# Side chains at the interface of a NIPSNAP minibinder

A tryptophan on a helix was the landmark of this site, which also took in a neighboring strand. The target was a NIPSNAP protein from Bacillales, and its partner a helical minibinder of 67 residues. Nothing was measured at the bench: structures and binding effects alike were predictions.

Target sequence: MIHELREYYVAPGKVAALHNQLEKLAMPLFKKHEIKVIGFWNTMIGENSNLIYICEFKDLSHYEKAWKSFINDPEWINGKTEYEKEGPLTVRIVSSVITPTSYSPLQ

Starting binder, the first running best: SEKTPEEVLESLIELYEEQPSSEARELARVGIEIAARQDTPESRKAVADALRRKRKTDAEEARKRAQ

Modelled complex:
């Protein structure tokens, strides 16, 4: 398996709206497009974003196919436009593609 | 399972060109980095081409924001 760490840097005043978009719009579409989420975390203390999550994919082919279909989904496109009608919810998104070490409990 | 790193890059840079968004831009960056790790003449050529295409799309998006 391969994993992806996604770091969201939230726009001022948009934390609640971002959580609502993730829960109500993104999570159902992640399931539809075979994007398995390991978890979502708020950054309590750190240099990271306000929120992070980790996805799991079989390989790079699955990664490419799943994100491409998600981004092209009209439900995502239209829903994102509505959630961001008063400005973007994030100022920055950072992705890191990562692989488990042999000693990781998650393989 | 069957796509090469260069094929993944091509798919993700095309996605950014066709559907410019912050999400697609970040995916294009990831695709460039995946191909760059191969460090072969073929991957270096694909990366150079993708960087030119990404810079072009970035510039087009910046002009739209300035209007």
């Amino acid at each position: 398996m391969i994993h992806e760490l996604r770091e969201y840097y939230v726009a001022p005043g948009k934390v609640a709206a971002l959580h609502n978009q993730l829960e109500k719009l993104a999570m159902p579409l992640f399931k539809k497009h075979e994007i398995k989420v390991i978890g979502f975390w708020n950054t309590m203390i750190g240099e990271n974003s306000n929120l992070i999550y980790i996805c799991e994919f079989k390989d790079l082919s699955h990664y490419e196919k799943a994100w491409k279909s998600f981004i092209n989904d009209p439900e995502w496109i239209n829903g994102k436009t509505e959630y961001e009608k008063e400005g973007p919810l994030t100022v920055r998104i950072v992705s890191s593609v990562i692989t488990p070490t042999s000693y990781s409990p998650l393989q | 399972s069957e796509k090469t790193p260069e094929e993944v890059l091509e798919s993700l840079i095309e996605l950014y060109e066709e559907q410019p968004s912050s999400e697609a831009r970040e995916l294009a960056r990831v695709g460039i980095e995946i191909a760059a790790r191969q460090d072969t003449p073929e991957s270096r050529k694909a990366v150079a081409d993708a960087l030119r295409r990404k810079r072009k799309t970035d510039a087009e998006e910046a002009r739209k924001r300035a209007q």

## S to E at position 1, L to Y at 12

The binder's S1 grazed target D59 and S61, while L12, in its first helix, rested against target E64. With glutamate and tyrosine there, the modelled interface deteriorated sharply. No reliable pose emerged; perhaps the larger ring crowded the target helix.

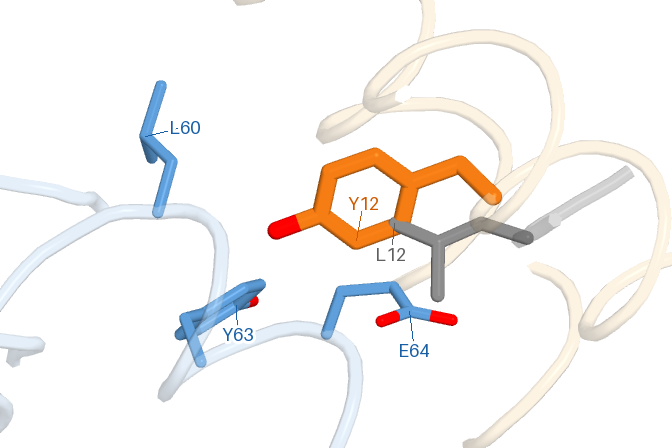
L to Y at position 12, overlaid on the earlier pose, with the old side chain gray, the new orange, and target L60, Y63 and E64 blue. Only one of the repeated predictions is pictured each time, with dashes for its possible hydrogen bonds; only those that persist from model to model count as bonds in the text.

## E to S at position 2, S to E at 11, E to H at 26

All three binder residues made hydrogen bonds: E2 through its backbone to target S61, S11 to target E64 and K68, and E26 to the backbone of target S95. Replacing them brought a severe deterioration. The binder could not be placed with confidence, leaving the cause unresolved.

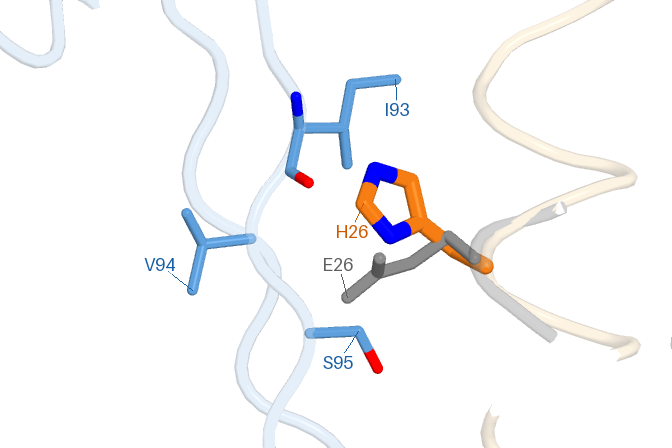
E to H at position 26, beside target I93, V94 and S95.

## S to H at position 1, S to E at 11, I to V at 34

Alongside the two serines, this variant changed I34, which met target L60 from the second helix. The modelled interface deteriorated greatly, with no dependable pose. Glutamate at 11 may have been repelled by target E64, though it was never tried alone.

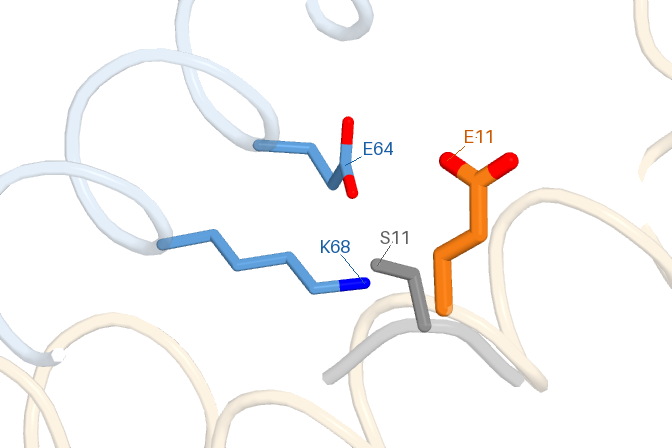
S to E at position 11, overlaid on the earlier pose near target E64 and K68.

## S to L at position 22, I to L at 34

Two leucines entered the second helix, where S22 had only brushed target I93 and I34 had touched target L60. The modelled interface improved greatly, and this variant became the running best. L22 lay against target T90 and V91, and L34 kept the L60 contact, although binder L27 lost target I71. Leucine at 22 plausibly covered surface beyond serine's reach.

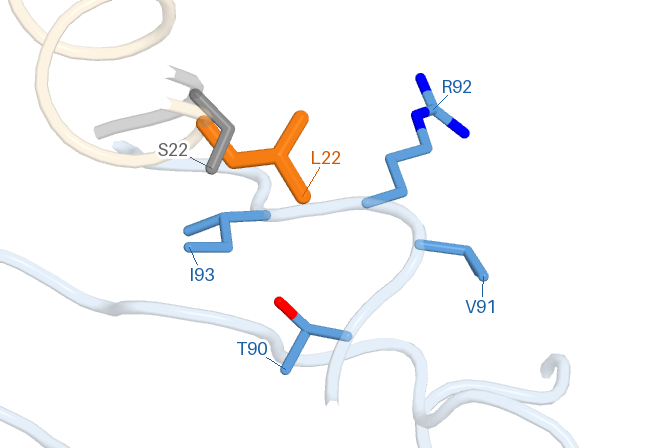
S to L at position 22, with target T90, V91, R92 and I93.

## K to R at position 3, E to I at 26, L to I at 27

Binder K3 formed a salt bridge with target E64, E26 lay along the target strand, and L27 leaned on target Y63 and W67. A steep deterioration followed their replacement, and the pose became uncertain. Among the possible costs, isoleucine could not reproduce glutamate's side-chain hydrogen bond.

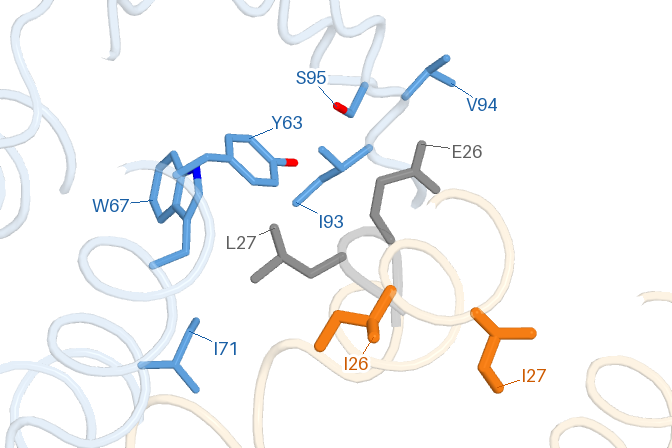
E to I at position 26 and L to I at 27, overlaid on the earlier pose near target Y63, W67 and S95.

## L to F at position 15, L to H at 22

Rings replaced two binder leucines, L15 against target K68 and I71, and L22 against target T90 and V91. The modelled interface deteriorated badly. Without a trustworthy pose, a poor fit of the rigid rings remained a guess.

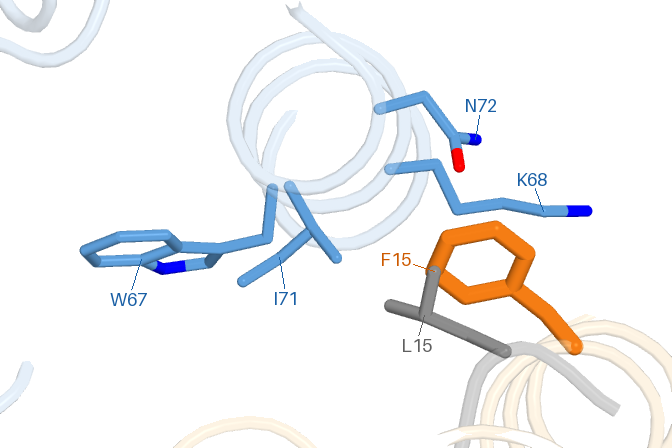
L to F at position 15, among target W67, K68, I71 and N72.

## L to S at position 15, E to N at 23

Here L15 was shortened beside target K68 and I71, and asparagine replaced E23, which touched target I93 and paired with K80's charge. The modelled interface deteriorated. S15 only skimmed the target helix, while N23 hydrogen-bonded to target R6 and touched I71. The new contacts apparently did not repay the lost packing and salt bridge.

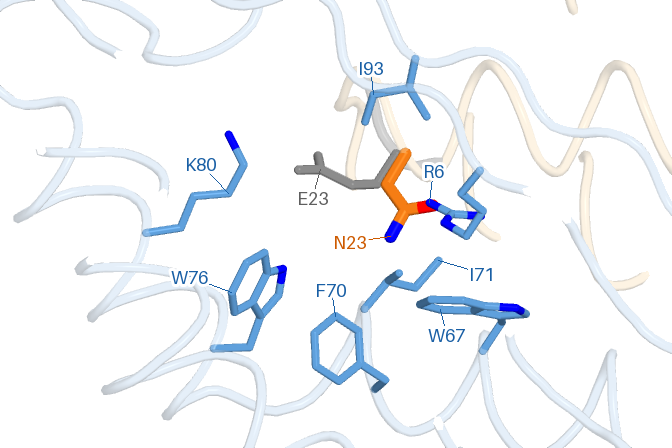
E to N at position 23, with target R6, I71, K80 and I93.

## L to Q at position 15, L to Y at 22

The leucines facing the target's helix and strand gave way to side chains able to hydrogen-bond. The result was a deterioration. Q15 bonded to target N72 and Y22 to the backbone of target I93, but binder E23 and E26 lost packing on the strand, which may have outweighed those bonds.

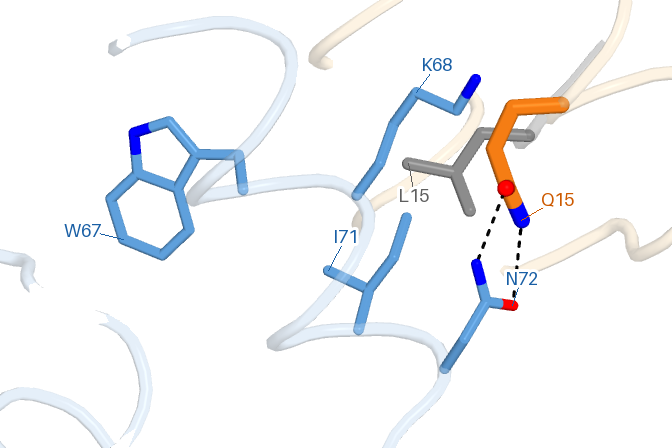
L to Q at position 15, near target K68, I71 and N72.

## E to H at position 26, L to R at 34

Binder E26 had held the backbone of target S95, and L34 had covered target L60. With histidine and arginine, the modelled interface deteriorated heavily, leaving no credible pose. A disrupted hydrogen bond or a charge against nonpolar L60 could have contributed.

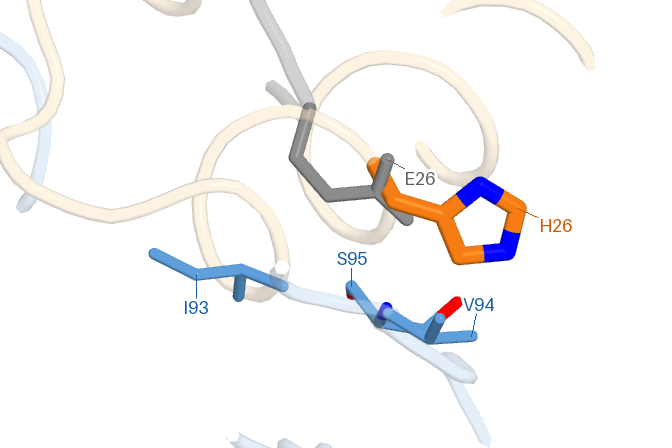
E to H at position 26, overlaid on the earlier pose beside target I93, V94 and S95.

## E to K at position 26, L to F at 27, L to Y at 34

This variant reversed the charge facing the target strand and enlarged the leucines touching target Y63, W67 and L60. The deterioration was large, and no pose was convincing. The rings may have needed more room than the target helix offered.

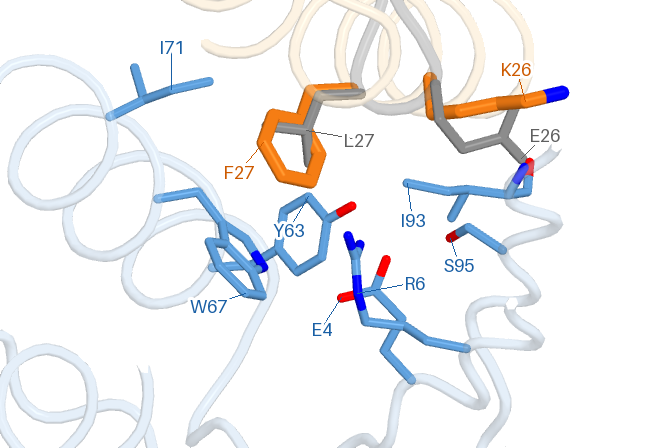
L to F at position 27 and E to K at 26, with target R6, Y63, W67 and S95.

## L to I at position 27, R to A at 29

Binder L27 sat against target Y63 and W67, and R29 hydrogen-bonded to the backbone of target S95. After these replacements the modelled interface deteriorated sharply. I27 touched target W67 and I71 but lost Y63, A29 made no lasting contact, and binder K3 lost its backbone bond to target S61. Both the altered branching and the missing arginine could have unsettled the binder.

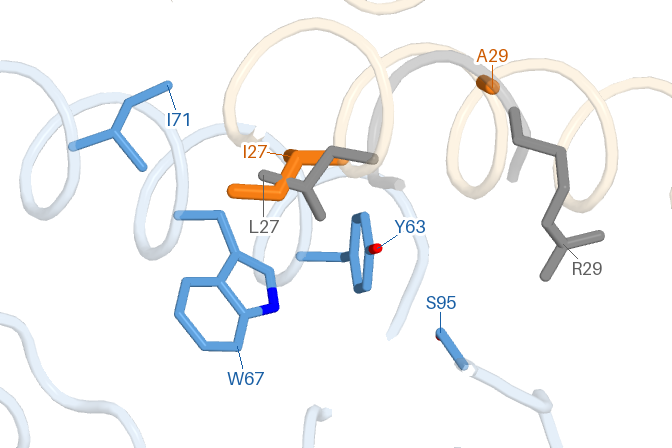
L to I at position 27 and R to A at 29, with target Y63, W67, I71 and S95.

## K to T at position 3, V to S at 30

Small polar residues replaced K3, the partner of target E64, and V30, which rested on target Y63. The modelled interface deteriorated severely and lacked a reliable pose. Threonine could not supply a salt bridge, and serine probably covered the aromatic ring poorly.

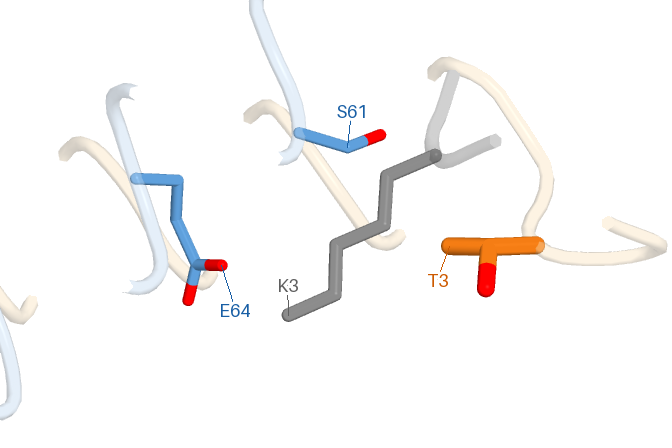
K to T at position 3, overlaid on the earlier pose near target S61 and E64.

## K to L at position 3, A to L at 24

Leucine replaced both the lysine paired with target E64 and A24, which scarcely reached target I71. Again the deterioration was large, with placement uncertain. Lost charge pairing and crowding at 24 were both plausible causes.

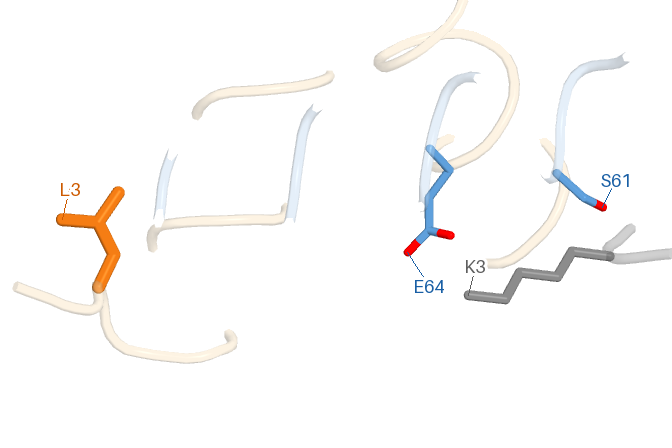
K to L at position 3, overlaid on the earlier pose beside target S61 and E64.

## L to A at position 22, E to D at 23

Two binder neighbors were shortened: L22, on target T90 and V91, and E23, on target K80 and I93. The modelled interface deteriorated greatly, yielding no dependable pose. Since aspartate kept the charge, reach may have mattered at either position.

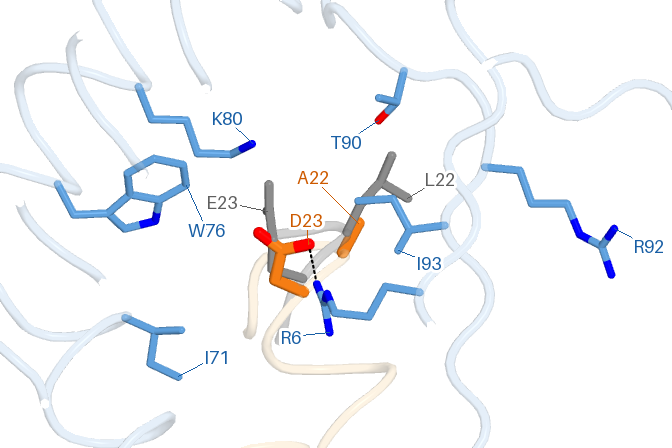
E to D at position 23 and L to A at 22, with target K80, T90 and I93.

## L to V at position 15, L to I at 22, A to L at 24

These replacements stayed nonpolar, at L15 and A24 near target I71 and at L22 against target T90 and V91. A steep deterioration resulted, without a credible pose, suggesting that shape mattered as well as hydrophobicity.

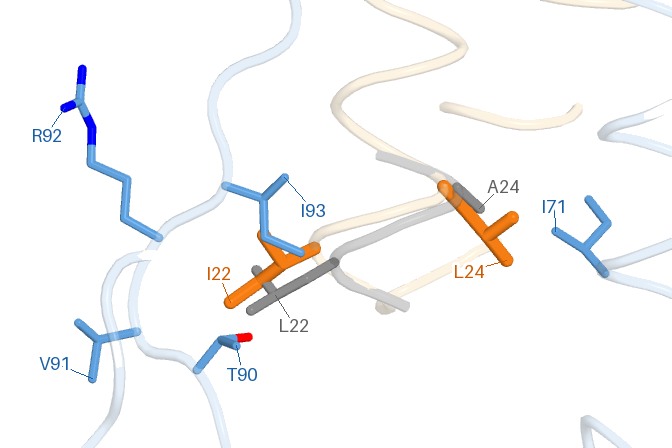
L to I at position 22 and A to L at 24, near target I71, T90, V91 and I93.

## L to A at position 9, L to I at 34, L to R at 51

Binder L9 and L51, in the first and third helices, had no lasting target contact, while L34 touched target L60. The modelled interface improved, making this the running best. A9 and R51 stayed off the target, the restored I34 met L60, and binder L27 regained target I71. The helices may have settled differently, but the contacts did not reveal which replacement helped.

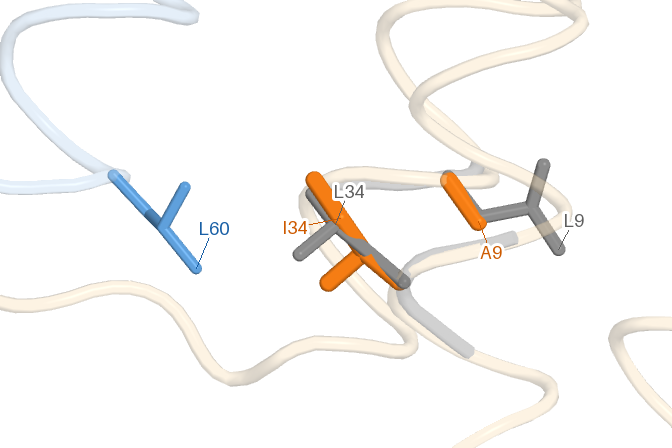
L to I at position 34 and L to A at 9, with target L60.

## L to A at position 9, S to L at 22 and L to R at 51 together

That last variant was the best overall. It differed from the start by these three replacements, and its modelled interface was greatly improved.

Final binder: SEKTPEEVAESLIELYEEQPSLEARELARVGIEIAARQDTPESRKAVADARRRKRKTDAEEARKRAQ

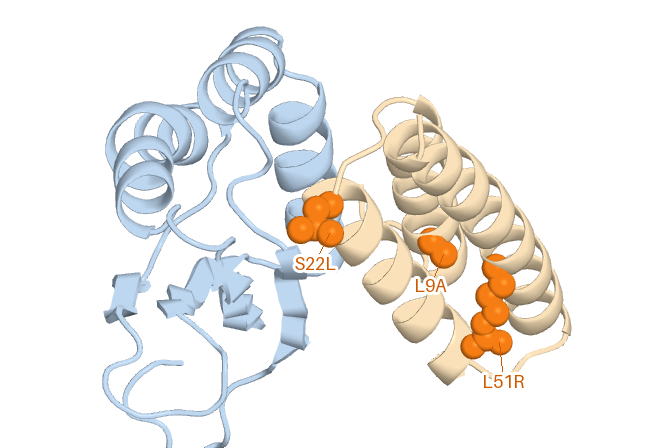
The final complex, with the target pale blue, the binder pale orange, and side chains changed from the start as orange spheres.

So what did this target want? The predictions favored fitted nonpolar side chains: binder L15 on target K68 and I71, L22 along target T90 to I93, L27 on target Y63, W67 and I71, V30 on target Y63, and I34 on target L60. Around them, the favored design kept polar anchors: a positive K3 and a small, hydrogen-bonding S11 at target E64, a long acidic E23 at target K80, and E26 and R29 bonded to the backbone of target S95.

Because replacements always came in groups, the warnings applied to combinations. The predictions disfavored those that disturbed these anchors, put an acid beside target E64, or exchanged the interface leucines at 12, 15, 22 and 27 for rings, polar groups, or shorter or differently branched side chains.